Mutations in a minibinder against glycine cleavage system H protein

The target is the glycine cleavage system H protein from Pseudomonadota.

Target sequence: MSEIPSELRYSESHEWISQEDEGVVRVGITDHAQAQLGDLVFVELPEPGTTFAQGDACAVVESVKAASDIYCPVSGEIVEVNESLIDSPETVNNDPYSDGWLFSVKLEDADELEGLMDHEAYQEHIDE

Starting binder sequence: SYDELLEALKENLKDPEKIAEYQRILQQMKNAIREVRKENKGKKSKAETFAETEKVMAYYFAKMEELL

Folding the sequences together gives this model.
């Protein structure tokens, strides 16, 4: 039903993680999460250079139905944000795993990736 | 609901002038929401801010609905 790419890692709060360069990951929300939220009208992105701990609230999304926090799935420093979402938040709905990415993080602790779900564990998580 | 209205607008507007007006109103709504959140950041609670953005959405969705 929901698309869950096999190459990504996933958090319990529906963030996906893609490894991009050595020690840097991209973060977005899953196809399941965007479908549950509905059409987005606003995204607040973290400031580059800010450090977060795993599980910290670091961004905000607002849909036509609700506003929700986005939680940083790993500890690290924000290095890049997807500024195109400021004017086009619906890109998160239309392309959650590619153009709809939110921010990238320079990892403080790469071992945290091992604690995240793979696509099969995440499929079970959303089926519960 | 607003989800249903957006879907109806996407599916049923065929006139290029109405489509352009829908897109203009949608962008105005997004800009207004951004301004509310910018002004309120660090000054108002999440609940207070959402109440304000919900009023913004109600105003602009009424305008969009007139295109149907």
């Amino acid at each position: 039903m929901s698309e869950i790419p096999s190459e990504l890692r996933y958090s319990e709060s529906h963030e996906w993680i893609s490894q991009e360069d050595e020690g840097v990951v991209r973060v977005g929300i899953t196809d399941h999460a965007q479908a549950q939220l509905g059409d987005l009208v606003f995204v607040e992105l973290p400031e580059p250079g800010t450090t977060f701990a795993q599980g910290d609230a670091c961004a905000v999304v607002e849909s036509v139905k609700a506003a929700s926090d986005i939680y940083c799935p790993v500890s690290g420093e924000i290095v890049e944000v997807n500024e195109s979402l400021i004017d086009s938040p619906e890109t998160v709905n239309n392309d959650p795993y590619s153009d709809g990415w939110l921010f990238s993080v320079k990892l403080e602790d790469a071992d945290e990736l091992e604690g995240l779900m793979d696509h099969e564990a995440y499929q079970e998580h959303i089926d519960e | 609901s607003y989800d249903e209205l957006l879907e109806a607008l996407k599916e049923n507007l065929k006139d290029p002038e109405k489509i352009a007006e829908y897109q203009r109103i949608l962008q105005q709504m997004k800009n207004a929401i951004r301004e509310v959140r910018k002004e309120n950041k660090g000054k108002k609670s999440k609940a207070e801010t959402f109440a304000e953005t919900e009023k913004v959405m109600a105003y602009y969705f009424a305008k969009m609905e007139e295109l149907l």

All structures and changes in binding described here are computed predictions, not experimental observations.

1. Problem: Does the L6->G mutant show enhanced predicted affinity over the working design, which for now is the starting binder? Solution: No, greatly diminished. In the binder's first helix, L6 rests against D39 in a target loop. Glycine has no side chain to fill that space, and the mutant cannot be placed on the target with confidence. The lost packing is a likely cause, and glycine's tendency to loosen helices may add to it. The working design keeps L6.

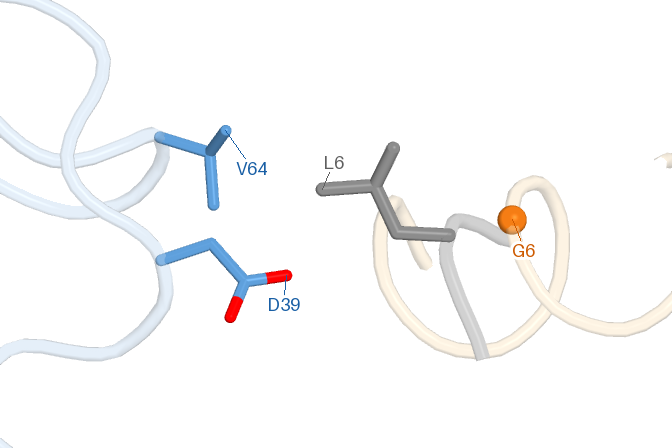
The binder's L6->G mutation near target D39 and V64, with the old side chain in gray, the new residue in orange and the target's residues in blue. In every panel, a dashed line is a polar contact in that particular model; the text follows the consensus of the predictions, so the two can differ.

2. Problem: Would K41->M be expected to leave the binder holding the target any differently from the working design? Solution: Yes, much more weakly. K41 sits in a binder loop and forms a salt bridge with E44 on a target strand. Methionine is also long and flexible but carries no charge, and no reliable bound arrangement emerges with it. This suggests that the positive charge is what counts here, so K41 stays.

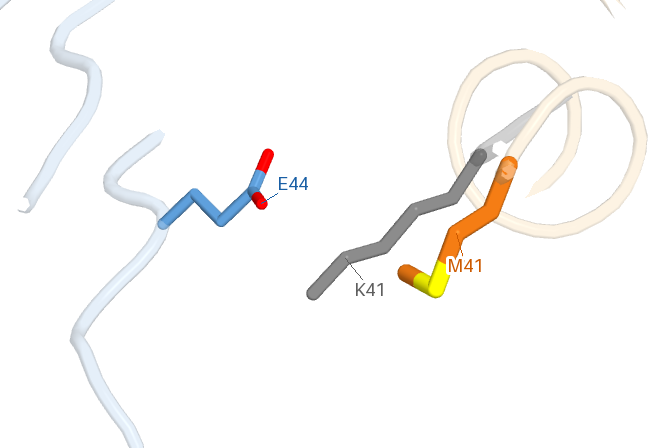
The binder's K41->M mutation beside target E44.

3. Problem: Give a call on F50->L: keep, cut, or indifferent? Solution: Cut; predicted binding worsens sharply. From the binder's third helix, F50 lies against target E62 and A66, whereas leucine only grazes target E62 and A67. Elsewhere, binder D3 no longer sits near the like charge of target D39, but any relief is not enough to compensate. Both side chains are hydrophobic, so the reach and broad face of the ring probably make the difference.

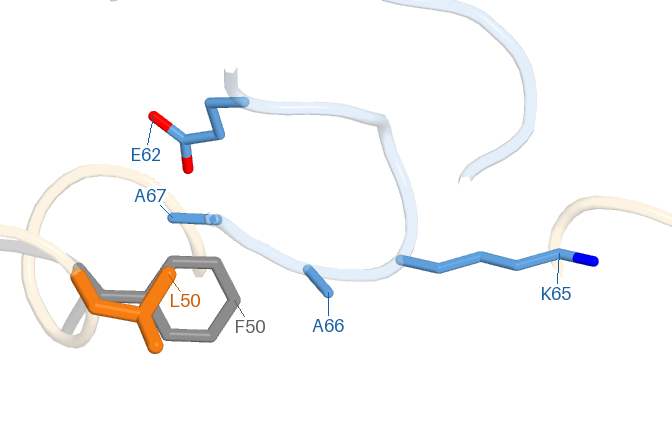
The binder's F50->L mutation with target E62, K65, A66 and A67.

4. Problem: Assess whether L6->V damages binding to the target. Solution: It does; predicted binding suffers badly. Leucine at this first-helix position leans on target D39, and the valine mutant, like the glycine one, has no dependable placement on the target. Simply having a hydrophobic side chain is apparently not enough. Valine and glycine are both shorter than leucine and less suited to a helix, and either property could explain the results. L6 is retained.

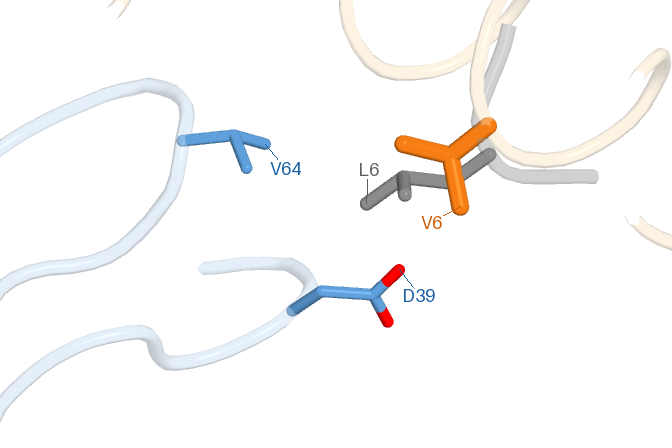
The binder's L6->V mutation near target D39 and V64.

5. Problem: Does the Y2->I mutant show enhanced computed affinity over the working design? Solution: No, diminished. Near the start of the binder's first helix, Y2 packs against V64 in a target loop, which isoleucine hardly reaches. Binder D3 also loses its salt bridge to target K65, and binder L6 its contact with target D39, although the like-charge approach of D3 to D39 disappears too. Isoleucine seems to give up tyrosine's hold on the loop without supplying another, loosening this end of the helix. The mutation is dropped.

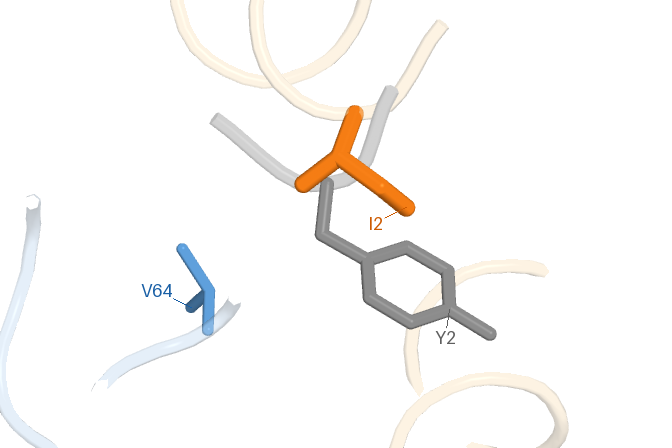
The binder's Y2->I mutation beside target V64.

6. Problem: Would the R34->K mutant bind the target any differently from the working design? Solution: Yes, it is predicted to bind far more weakly. In the binder's second helix, R34 lies against target F42 and I86, hydrogen bonds to the I86 backbone and forms a salt bridge with target D87. Lysine preserves the charge, yet the mutant yields no trustworthy complex. Arginine's flat guanidinium group can pack and donate hydrogen bonds in several directions at once, which lysine's compact amine probably cannot match. R34 stays.

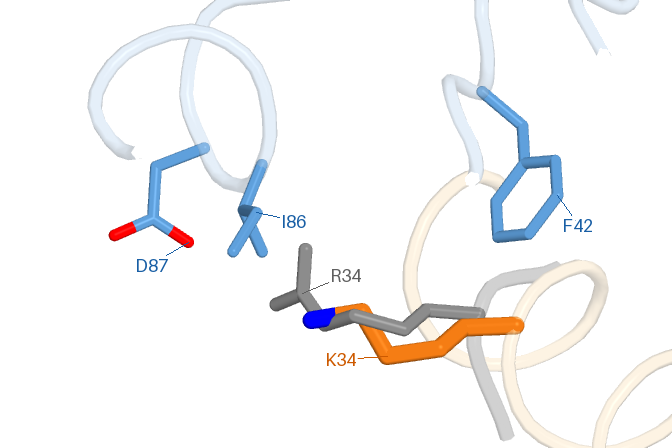
The binder's R34->K mutation with target F42, I86 and D87.

7. Problem: What is the call on E54->Q: keep, cut, or indifferent? Solution: Keep; predicted binding improves. E54, in the binder's third helix, has no lasting contact with the target, while Q54 hydrogen bonds to the backbone of target V64. Nearby, binder F50 gains packing against target A67, and binder M57 against target E62. Glutamine has nearly the shape of glutamate but can donate a hydrogen bond, and removing a negative charge may also ease the approach to an acidic surface. The working design now carries Q54.

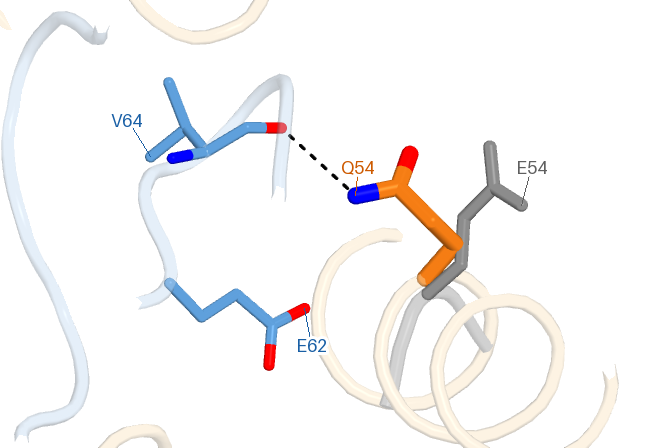
The binder's E54->Q mutation with target E62 and V64.

8. Problem: Assess whether T53->S harms binding relative to the new working design. Solution: It does; modelled binding suffers. T53, in the binder's third helix, both hydrogen bonds to target E62 and packs against it. Serine preserves the hydrogen bond but loses the packing. Threonine's extra methyl group therefore appears to contribute alongside its hydroxyl, and T53 is kept.

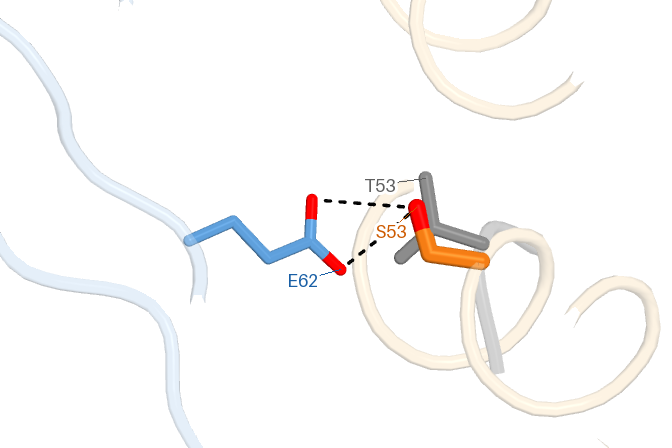
The binder's T53->S mutation beside target E62.

9. Problem: Does the R37->P mutant show enhanced predicted affinity over the working design? Solution: No, severely diminished. R37 reaches from the binder's second helix to lie on target F42 and pair with the charge of target E62. With proline, the binder's position on the target becomes uncertain. Proline cannot form the salt bridge and also tends to break helices, so lost contacts and a distorted backbone may both be responsible. R37 remains.

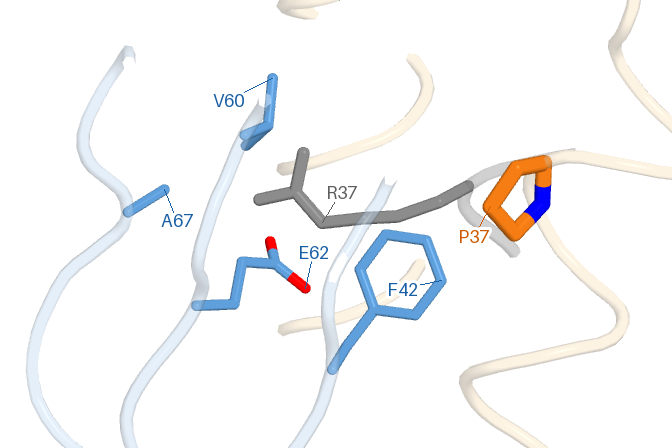
The binder's R37->P mutation with target F42, V60, E62 and A67.

10. Problem: Would Y2->N be expected to leave the binder holding the target any differently from the working design? Solution: Yes, more strongly. At this first-helix position, tyrosine's packing against target V64 gives way to a hydrogen bond from asparagine to the V64 backbone. Binder D3 also ceases to sit close to the negative charge of target D39. Isoleucine relieved that same repulsion and still fared worse, which points to the new hydrogen bond as the likelier source of the gain. The working design now carries both N2 and Q54.

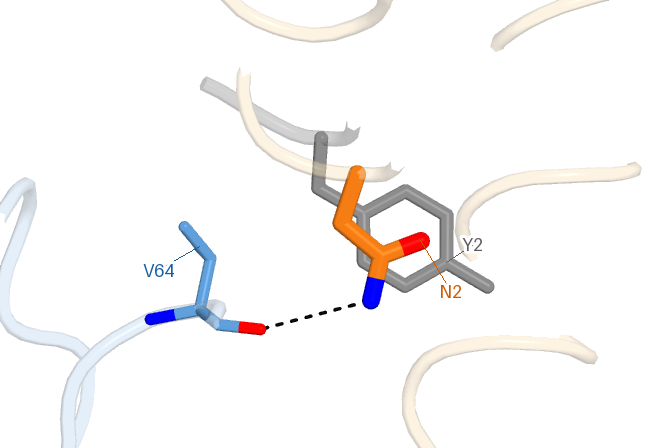
The binder's Y2->N mutation beside target V64.

11. Problem: Give a call on L9->V: keep, cut, or indifferent? Solution: Cut; computed binding worsens. Neither leucine nor valine at this position in the binder's first helix touches the target consistently, so the contacts do not explain the result. Valine might weaken the helix or the binder's internal packing, but that is conjecture.

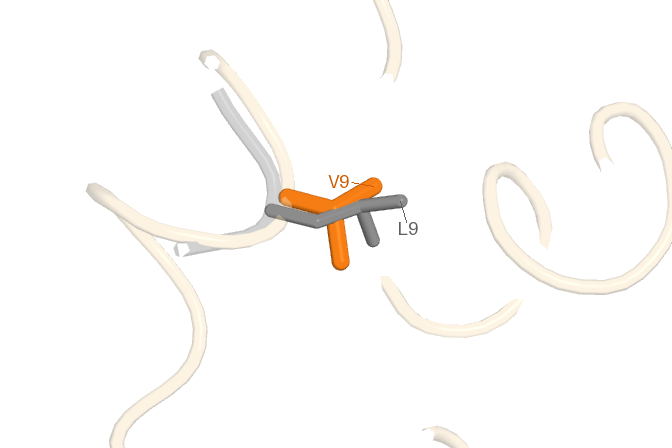
The binder's L9->V mutation, with no target residue near enough to be drawn.

12. Problem: Assess whether E17->K damages binding to the target. Solution: It doesn't; predicted binding is about the same. This position in the binder's second helix makes no persistent contact with the target as either glutamate or lysine. A positive charge might seem attractive against an acidic protein, but it apparently does little without a partner nearby. The working design keeps E17.

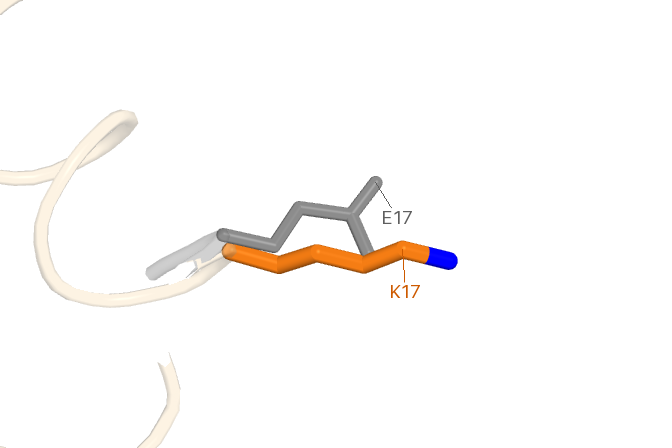
The binder's E17->K mutation, with no target residue close enough to appear.

13. Problem: Does the I33->W mutant show enhanced modelled affinity over the working design? Solution: No, greatly diminished. I33, in the binder's second helix, nestles against V41 and F42, a hydrophobic patch on a target strand. The tryptophan mutant finds no convincing way to sit on the target. Its much larger side chain probably overfills the space and holds the helix away from the patch. I33 stays.

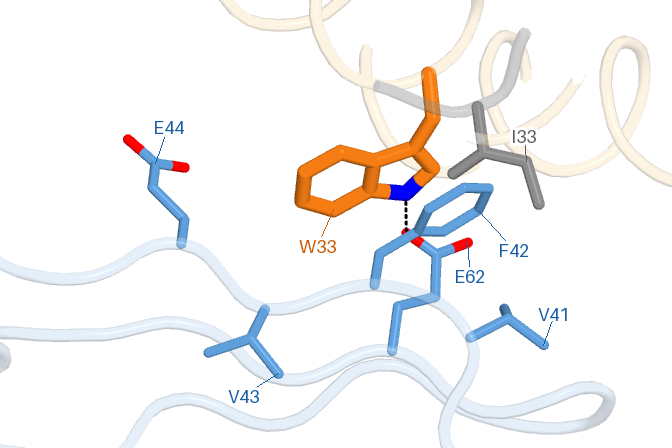
The binder's I33->W mutation with target V41, F42, V43, E44 and E62.

14. Problem: Would the K46->P mutant bind the target any differently from the working design? Solution: No, essentially no differently, according to the prediction. K46, early in the binder's third helix, forms a salt bridge with target D69, and proline has no regular contact in its place. That bridge seems to add little, and proline is often tolerated near the start of a helix, where its missing backbone hydrogen bond matters less. With nothing gained, the working design keeps K46.

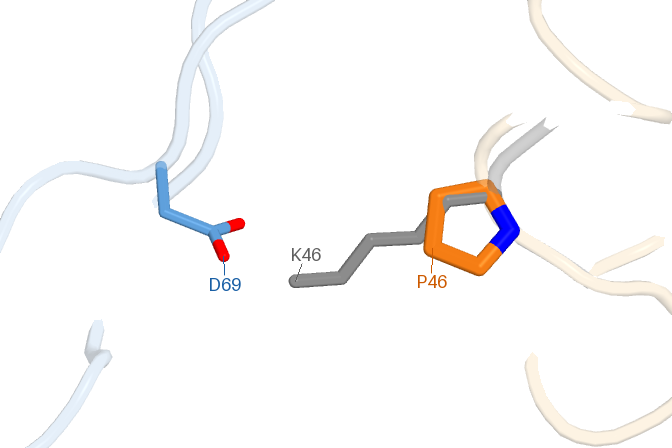
The binder's K46->P mutation beside target D69.

15. Problem: What is the call on N2->W: keep, cut, or indifferent? Solution: Cut; predicted binding worsens. The hydrogen bond from binder N2 to the backbone of target V64 is lost, and tryptophan merely brushes that residue despite its size. Together with the isoleucine mutant, this suggests that the start of the first helix needs a definite hold on V64, which hydrophobic bulk does not guarantee.

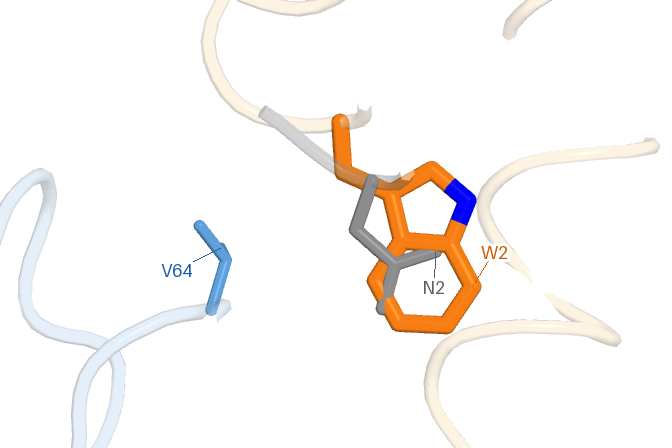
The binder's N2->W mutation beside target V64.

16. Problem: Assess whether F61->K damages binding to the target. Solution: It does; computed binding suffers heavily. F61, in the binder's third helix, rests on target V64. Lysine still packs there and even adds a hydrogen bond to the V64 backbone, but the binder shifts on the target. Binder N2 trades its backbone hydrogen bond with V64 for one with target K65, and both N2 and binder L6 now lie against K65. Target D39 loses its packing with L6 and its salt bridge with binder K10. The aromatic ring probably helps seat the helices, and the new contacts do not appear to repay those lost. F61 is retained.

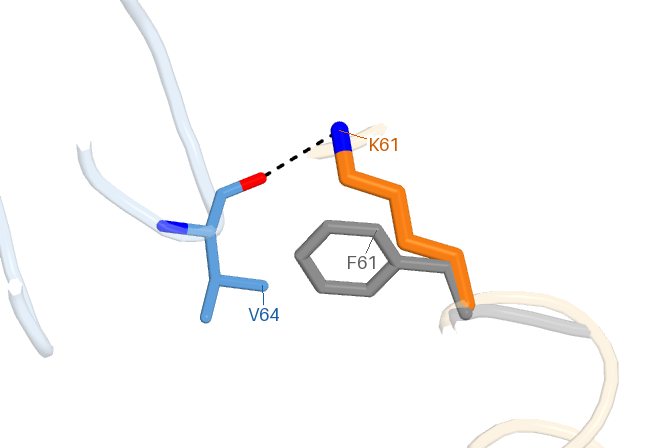
The binder's F61->K mutation beside target V64, with the old binder laid onto the new pose.

The best design overall carries Y2->N and E54->Q, and it is predicted to bind far better than the starting binder, with a confidently modelled interface.

Final binder sequence: SNDELLEALKENLKDPEKIAEYQRILQQMKNAIREVRKENKGKKSKAETFAETQKVMAYYFAKMEELL

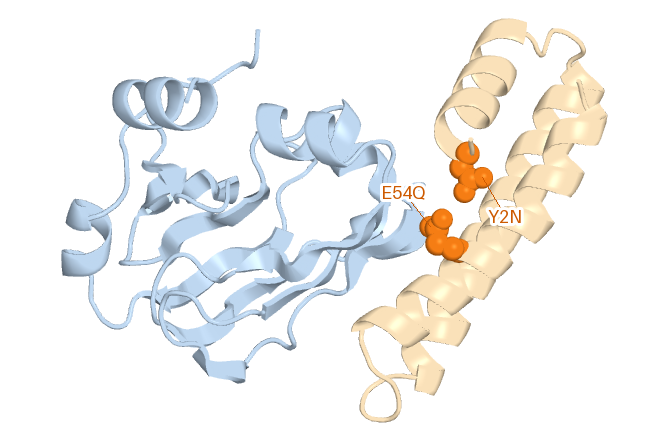
The whole final complex, with the target in pale blue, the binder in pale orange and the side chains that differ from the start as orange spheres.

The predictions favor a binder that meets the target's V64 loop with both hydrogen bonds and hydrophobic packing. Neutral amides at binder positions 2 and 54, asparagine and glutamine respectively, engage the V64 backbone, while binder M57 and F61 lie against that residue. Along the adjoining target strands, they favor an aromatic ring at binder position 50 and threonine at 53, whose hydroxyl and methyl both seem useful against target E62.

Elsewhere, the predictions favor isoleucine at binder position 33 on target V41 and F42, and leucine at 6 against target D39. The target's acidic residues are best met by arginine at binder position 34 for D87, arginine at 37 for E62 and lysine at 41 for E44. Binder K10 and K30 also pair with target D39 and E90, though neither is tested by mutation, while the salt bridge from binder K46 appears dispensable.

On the binder, the predictions argue against smaller side chains at positions 6, 9, 50 and 53, tryptophan at 33, isoleucine or tryptophan at 2, proline at 37 and loss of the charge at 41. Nor do they reward positive charge for its own sake: lysine brings no gain at 17, cannot stand in for arginine at 34 and displaces the binder when it replaces the ring at 61.